Q: The target is a DUF4382 domain-containing protein: MKTFKKSILVLMAVVAVSLTSCKKDDDGGDDPQGGTGTFTAKVDGNNFSGMQGTVVARVTNSGAGQAIAISGGTEQSENLQIILTSFDGEGSYDLNFVNIGTYSFLPDPSNPDPNTVVVYSTVGTGQGNNGTLNISSYDGNTIKGTFNFTGYNLNNTSESVSVTDGQFNIEVTNQ

The starting design is a 78-residue minibinder: DDLELFQKVIDEGRKIAAKALKKKGLSKKKKLKIVKLAIRFEQFARLLFLLLRKGKITKKEFKEIMKEAKKDFIKKIQ

The predicted pose of the binder on its target:
Amino acid sequence: MKTFKKSILVLMAVVAVSLTSCKKDDDGGDDPQGGTGTFTAKVDGNNFSGMQGTVVARVTNSGAGQAIAISGGTEQSENLQIILTSFDGEGSYDLNFVNIGTYSFLPDPSNPDPNTVVVYSTVGTGQGNNGTLNISSYDGNTIKGTFNFTGYNLNNTSESVSVTDGQFNIEVTNQ
Amino acid sequence: DDLELFQKVIDEGRKIAAKALKKKGLSKKKKLKIVKLAIRFEQFARLLFLLLRKGKITKKEFKEIMKEAKKDFIKKIQ
Repeated sequence: MKTFKKSILVLMAVVAVSLTSCKKDDDGGDDPQGGTGTFTAKVDGNNFSGMQGTVVARVTNSGAGQAIAISGGTEQSENLQIILTSFDGEGSYDLNFVNIGTYSFLPDPSNPDPNTVVVYSTVGTGQGNNGTLNISSYDGNTIKGTFNFTGYNLNNTSESVSVTDGQFNIEVTNQ
Repeated sequence: DDLELFQKVIDEGRKIAAKALKKKGLSKKKKLKIVKLAIRFEQFARLLFLLLRKGKITKKEFKEIMKEAKKDFIKKIQ
């Protein structure tokens, strides 16, 4: 229970930081343009490629250790995001309720509606591992790796998407 | 500006979720529901912000849409 609550709170903080700290005066801070790298995958066999300005890898330090969010969005109003709540550099991470992969989109971007937004997540039923992220290289400045996961619709776990061939090579923005 | 507005929306959503999760006696199922609603709210905010950055909606429209989304989110986590 306590681990469950703590991981969720860390997740919320990391997700907010990955898109929102973009008031940059120089090269040392958060870059609102993001996009100093690549973030690609296939979602049910369809290509996903993160746009310049939306591709971000952000490390957050907390009293419990480190977390990282890796994300990108598309011109078609889609978003992929992976959050590791116990980030420890290179290695393999299971994606589940604690380390979370998410795919989301607006089904009608001309009429955005919070009741029609579609969200798939490795959260699933709150149990089991639903994917993997591998970090093949991390030197504090650049992170490279691969991922795959099954995302379950948050409102109907009988519906899922398959995210495959995930690849990223991104300059880290907040060390 | 637009980034500051977006951050405020995210912070509000996280605060609402954190407060709801602090309540004593919540079942595992209820906690999972709150988490899912919070993820959904935040993903909607992210997707809406992409539209704002592209000029597909105005700042006023972003504020109005997120105000209604927040009301719905609060209602559902009750």

How does it sit?

A: Its second helix supplies most of the interface. Binder Gln43 hydrogen-bonds to target Asn79, Gln81 and Ser104, while binder Phe44 and Leu47 lie around target Leu106. All structures and outcomes here are computed predictions, with no binding measurements behind them.

Q: Call the best design so far the template. Does mutating binder phenylalanine 44 to methionine make it bind less or more avidly?

A: Less avidly, in the prediction. The ring touches target Leu106, Pro112, Asp113, Pro114 and Val117; methionine keeps only the last two. This patch seems to suit a broad, flat side chain.

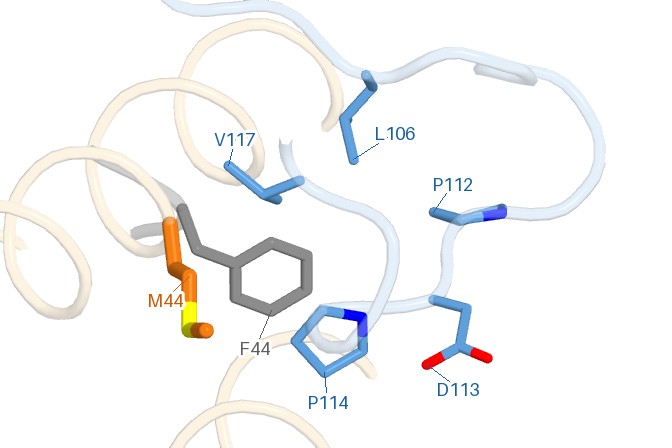
Phenylalanine 44 (gray) to methionine (orange), with target Leu106, Pro112 and Pro114 (blue). In every panel, a dashed line is a polar contact in that particular model; the discussion ignores those that don't recur across predictions.

Q: Would glutamate 42 to histidine, arginine 46 to leucine, leucine 47 to tyrosine and isoleucine 65 to methionine be a step backward?

A: Yes, predicted binding worsens greatly. Binder Leu47 originally rests against target Glu78 and Ser104 through Leu106. The variant cannot be placed reliably, so there are no new contacts to explain the loss.

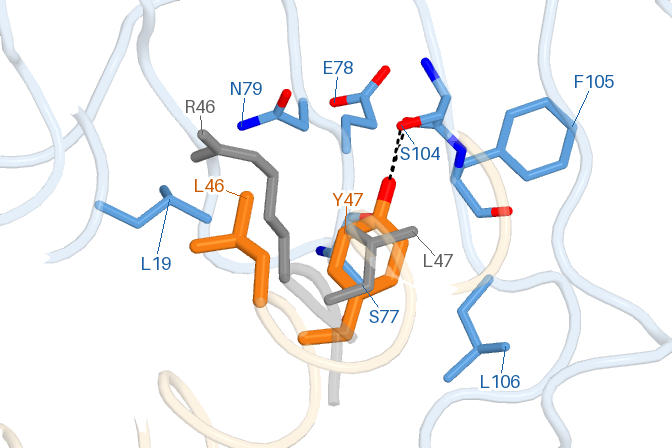
Leucine 47 to tyrosine and arginine 46 to leucine, with target Leu19, Glu78 and Leu106.

Q: Is arginine 40 to tyrosine, with glutamate 42, arginine 46 and leucine 47 all to aspartate, worth pursuing?

A: No, it is predicted to bind far worse. Binder Asp42 and Asp47 hydrogen-bond to target Gln81 and Ser104 respectively, but stripping water from clustered negative charges may cost more than those bonds repay.

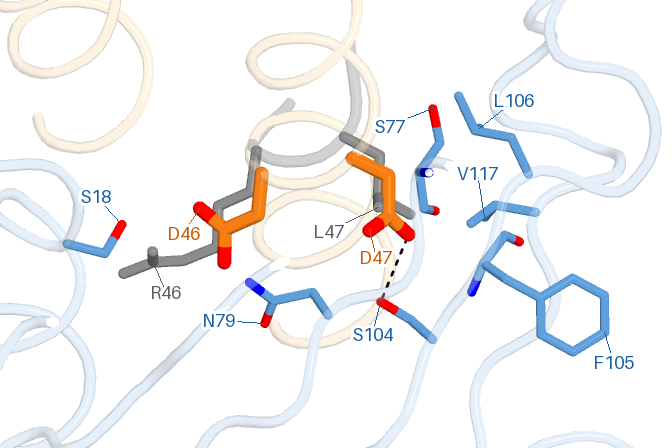
Leucine 47 and arginine 46 to aspartate, with target Asn79, Ser104 and Phe105.

Q: What is the predicted consequence of aspartate 1 to serine?

A: Improvement. A salt bridge to target Lys23 disappears and serine finds no lasting partner, so the contacts don't explain it. Ser1 enters the template.

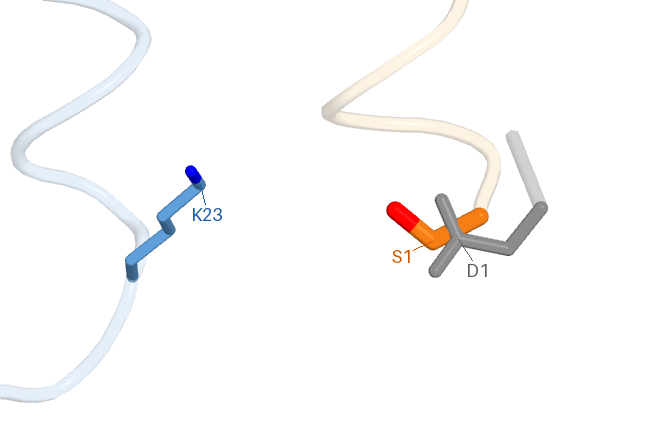
Aspartate 1 to serine, with target Lys23.

Q: Is glutamine 7 to phenylalanine plus lysine 28 to glutamate a gain-of-affinity change?

A: Yes, modelled affinity improves, and both are kept. Binder position 7 trades target Thr20 for Val56, Arg58 and Thr173, whose carbon atoms can support a ring. Binder Glu28 reaches target Phe4, and binder Asp11 gains a salt bridge to target Arg58. Either mutation could be responsible.

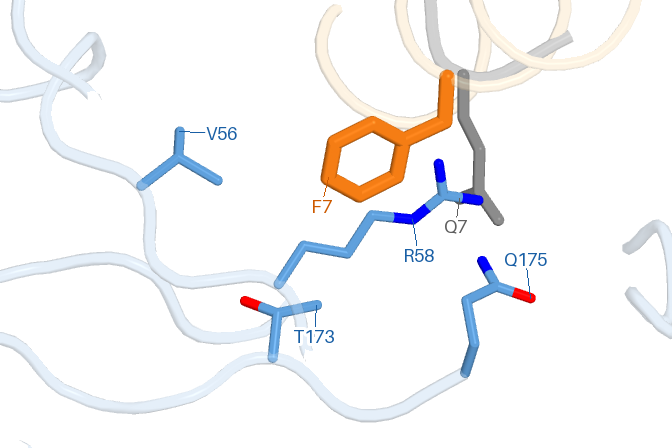
Glutamine 7 to phenylalanine, with the old binder overlaid on the new pose, and target Val56, Arg58 and Thr173.

Q: With phenylalanine 7 to tryptophan, does it bind less or more avidly?

A: Less avidly, as computed. Tryptophan keeps target Arg58 and reaches Leu19 but loses Val56 and Thr173, suggesting the larger ring fits less well.

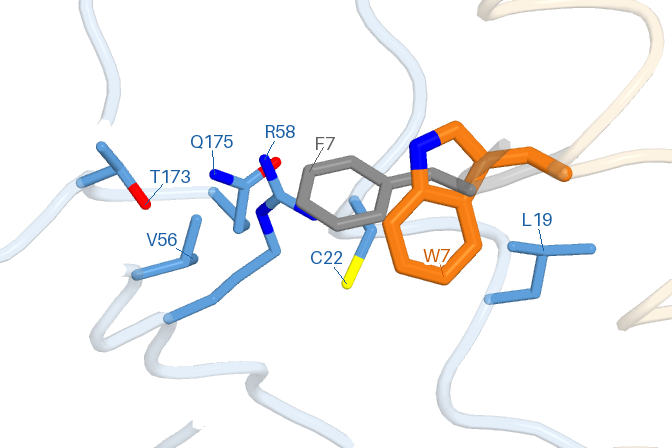
Phenylalanine 7 to tryptophan, with target Leu19, Val56, Arg58 and Thr173.

Q: Would serine 1 to aspartate with arginine 46 to leucine set the binder back?

A: No, the prediction is more like standing still. Arginine's hydrogen bonds to target Thr54, Ser71 and Asn79 give way to leucine's contacts with Asn79 and Gln81. Those bonds may be dispensable, or the mutations may offset each other.

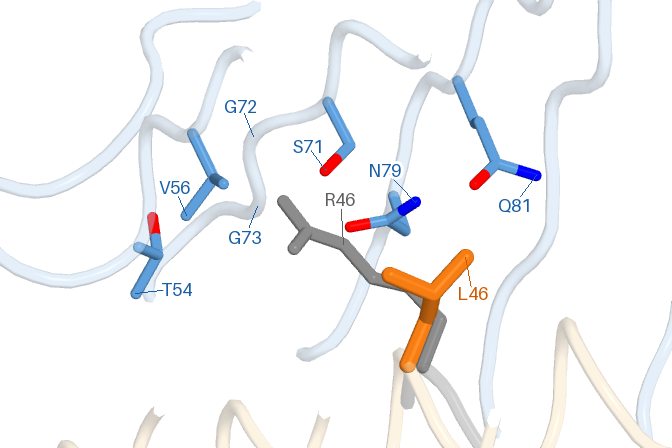
Arginine 46 to leucine, with target Thr54, Ser71, Asn79 and Gln81.

Q: Are lysine 31 to arginine, leucine 32 to alanine, glutamine 43 to asparagine and arginine 46 to asparagine worth pursuing together?

A: Yes, predicted binding is better, and all four join the template. Binder Asn43 hydrogen-bonds to target Thr102 and Ser104, giving up Asn79 and Gln81, which binder Asn46 contacts. Short amides plausibly suit these polar strands, though no mutation is isolated. Binder Ala32 loses target Phe97, and binder Arg31 has no stable partner.

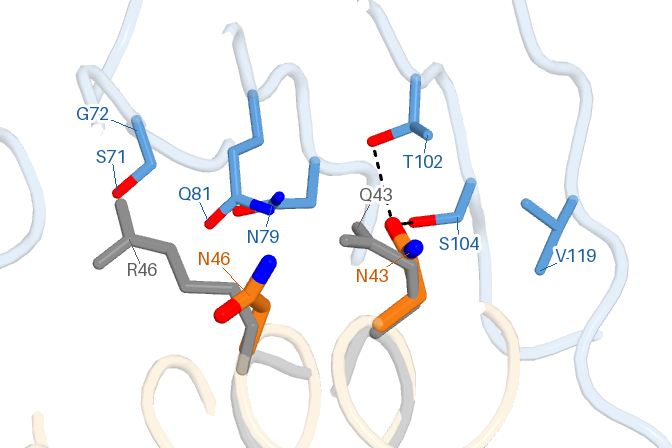
Glutamine 43 and arginine 46 to asparagine, with target Asn79, Gln81, Thr102 and Ser104.

Q: What is the expected effect of arginine 53 to tyrosine?

A: None. Both residues touch target Gly53 and Thr54, and a new contact with target Met51 may balance a lost backbone bond to Gln33.

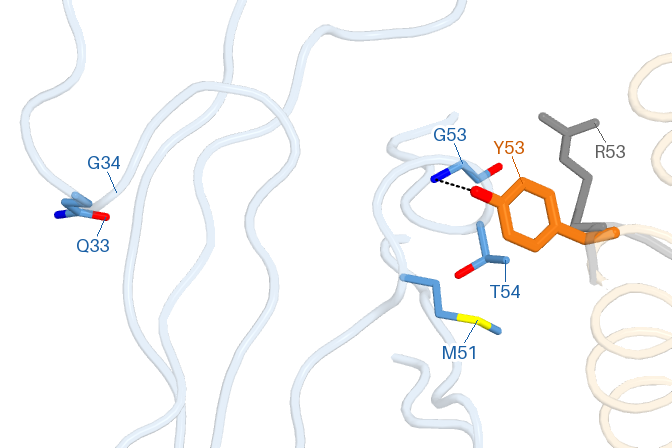
Arginine 53 to tyrosine, with target Gln33, Met51 and Gly53.

Q: Does affinity rise with aspartate 11 to tyrosine, isoleucine 39 to methionine, and arginines 40 and 53 to threonine?

A: No, predicted affinity falls. Binder Met39 adds target Val123, but position 11 loses its salt bridge to target Arg58, and position 40 its hydrogen bonds to target Pro114 and Asn115. This trial cannot separate those effects.

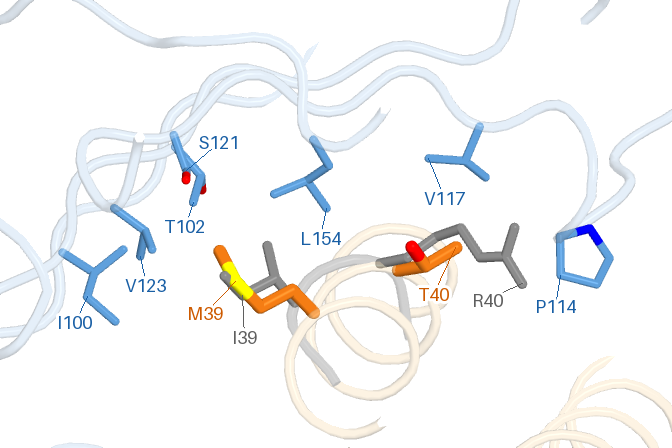
Isoleucine 39 to methionine and arginine 40 to threonine, with target Pro114, Val123 and Leu154.

Q: Does leucine 47 to tyrosine alone bind less or more avidly than the template?

A: Far less avidly, by prediction. Leucine nestles against target Glu78, Asn79 and Ser104 through Leu106. Tyrosine keeps only Leu106 of these, moving toward target Ser77, Pro109 and Pro112 as the binder shifts. The ring is probably too bulky, which may also account for the earlier combination containing it.

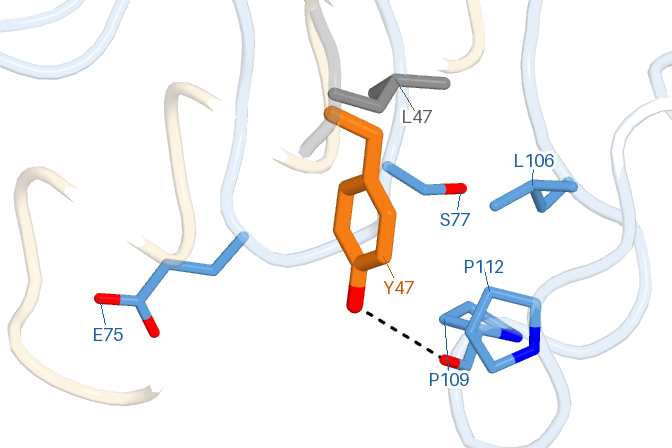
Leucine 47 to tyrosine, with the old binder overlaid on the new pose, and target Ser77, Leu106 and Pro109.

Q: Would alanine 69 to valine be a step backward?

A: No, modelled binding stands still. Either residue rests on target Pro114, and the extra methyl groups find no new partner.

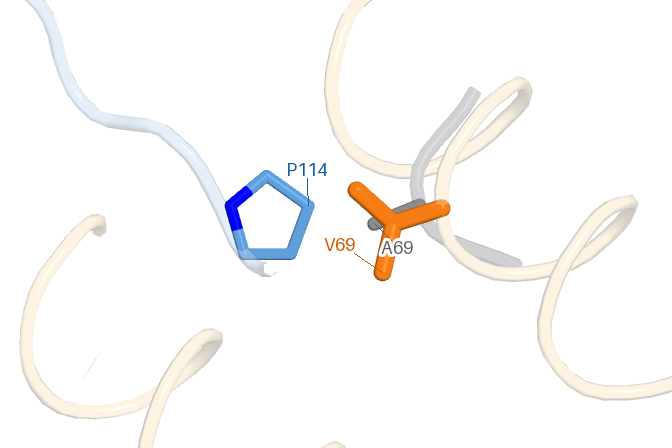
Alanine 69 to valine, with target Pro114.

Q: Is lysine 76 to leucine worth pursuing?

A: Not for binding, which is predicted to stay about the same. Both side chains only graze target Asn115.

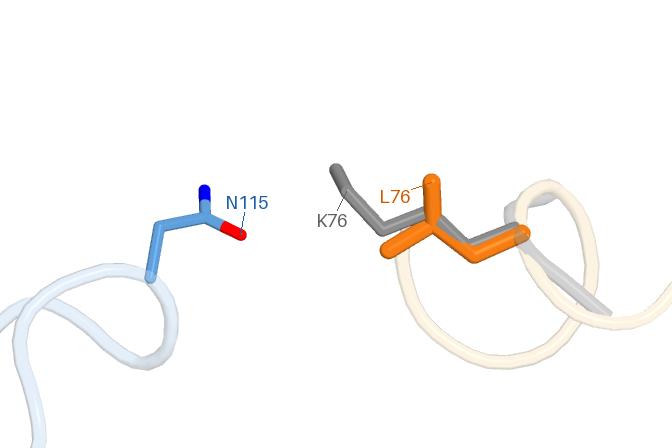
Lysine 76 to leucine, with target Asn115.

Q: What verdict describes the prediction for arginine 31 to lysine, phenylalanine 44 to tyrosine, phenylalanine 49 to leucine and lysine 54 to phenylalanine?

A: Decline. Binder Tyr44 keeps the ring's contacts and adds a backbone bond to target Pro112, while binder Phe54 forfeits lysine's hydrogen bonds to target Glu75 and Ser77. Binder positions 31 and 49 make little or no contact either way. The cause remains unclear.

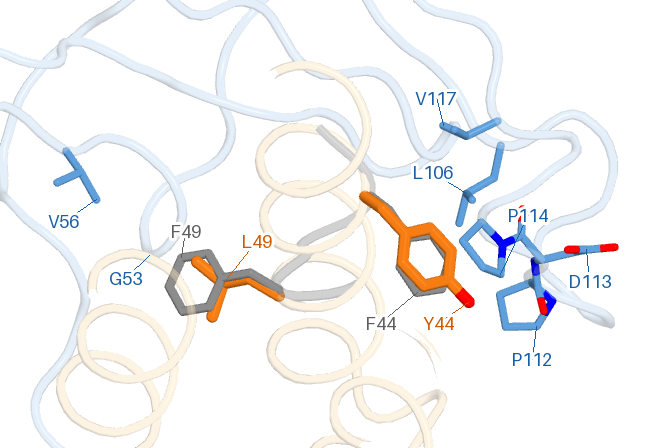
Phenylalanine 44 to tyrosine and phenylalanine 49 to leucine, with target Val56, Pro112 and Pro114.

Q: Do glutamate 4 to methionine, lysine 15 to glutamate, lysine 54 to arginine and isoleucine 65 to valine increase affinity?

A: No, computed affinity is essentially unchanged. Binder Met4 replaces a like-charge encounter with target Asp31 by touching Gln175, and binder Arg54 keeps the bond to target Glu75 but not Ser77. The other two lose only glancing contacts.

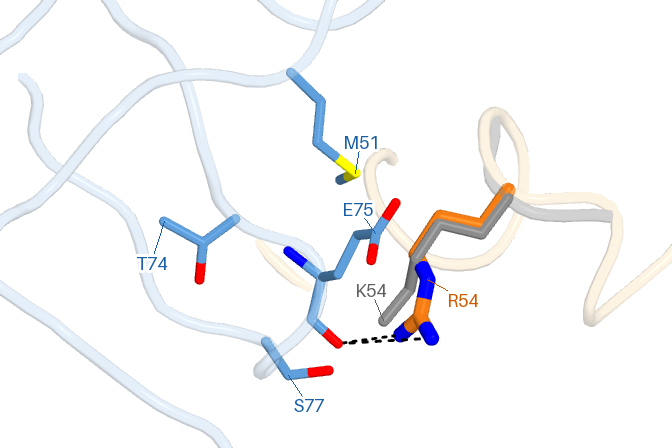
Lysine 54 to arginine, with target Met51, Glu75 and Ser77.

Q: With leucine 47 to asparagine, does it bind less or more avidly?

A: About equally avidly, as modelled. Asparagine still touches target Phe105 and Leu106 and hydrogen-bonds to Ser104. It is uncharged and near leucine's size, so fit seems to matter more here than hydrophobicity.

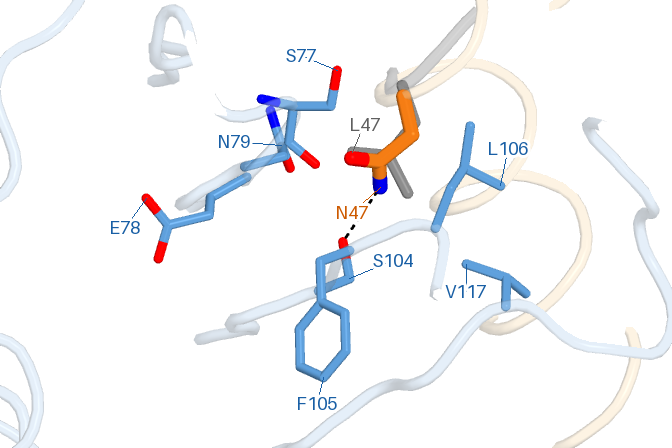
Leucine 47 to asparagine, with target Ser104, Phe105 and Leu106.

Q: Would arginine 40 to leucine with aspartate 72 to glutamine lose ground?

A: No, predicted binding holds level. Leucine exchanges arginine's bonds to target Pro114 and Asn115 for nonpolar contact with Val119 and Leu154. Binder Gln72 bonds to target Asn115, perhaps compensating.

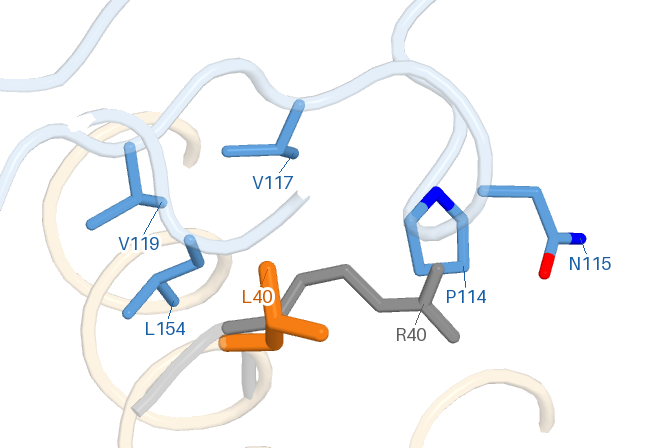
Arginine 40 to leucine, with target Asn115, Val119 and Leu154.

Q: Is it worth combining lysine 15 to glutamate, arginine 40 to lysine, arginine 53 to glutamine and lysine 54 to methionine?

A: Not for binding; no real change is expected. Binder Lys40 still touches target Val117, binder Gln53 target Gly53, and binder Met54 target Met51, while binder Glu15 meets target Leu19. Several hydrogen bonds vanish, apparently at little net cost.

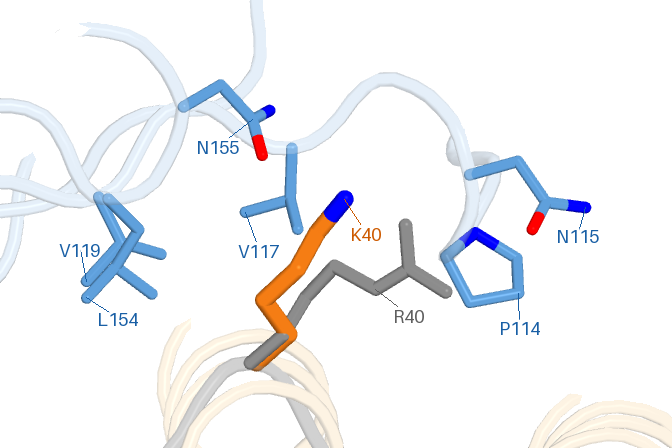
Arginine 40 to lysine, with target Asn115, Val117 and Leu154.

Q: Which design comes out best overall?

A: The template carrying Ser1, Phe7, Glu28, Arg31, Ala32, Asn43 and Asn46, which has a confidently modelled interface and is predicted to bind far better than the start: SDLELFFKVIDEGRKIAAKALKKKGLSEKKRAKIVKLAIRFENFANLLFLLLRKGKITKKEFKEIMKEAKKDFIKKIQ

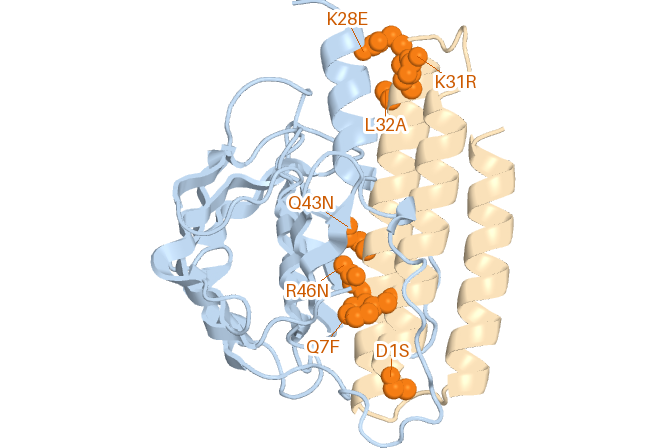
The final complex, with the target pale blue, the binder pale orange and side chains that differ from the start as orange spheres.

Q: What does this target want from a binder?

A: The predictions favor a second helix with phenylalanine at 44 against target Leu106, Pro112 and Pro114, and a compact, uncharged leucine or asparagine at 47. Asparagines at binder 43 and 46 appear to suit the polar strands, though they arrive with other mutations. On the first helix, the predictions favor Phe7 against target Val56, Arg58 and Thr173, probably helped by binder Asp11 pairing with that arginine.

Binder positions 40, 53, 54, 69 and 76 tolerate some substitutions without predicted gain. The predictions disfavor methionine at 44, tryptophan at 7, the combination that clusters aspartates on the second helix and, most clearly, tyrosine at 47.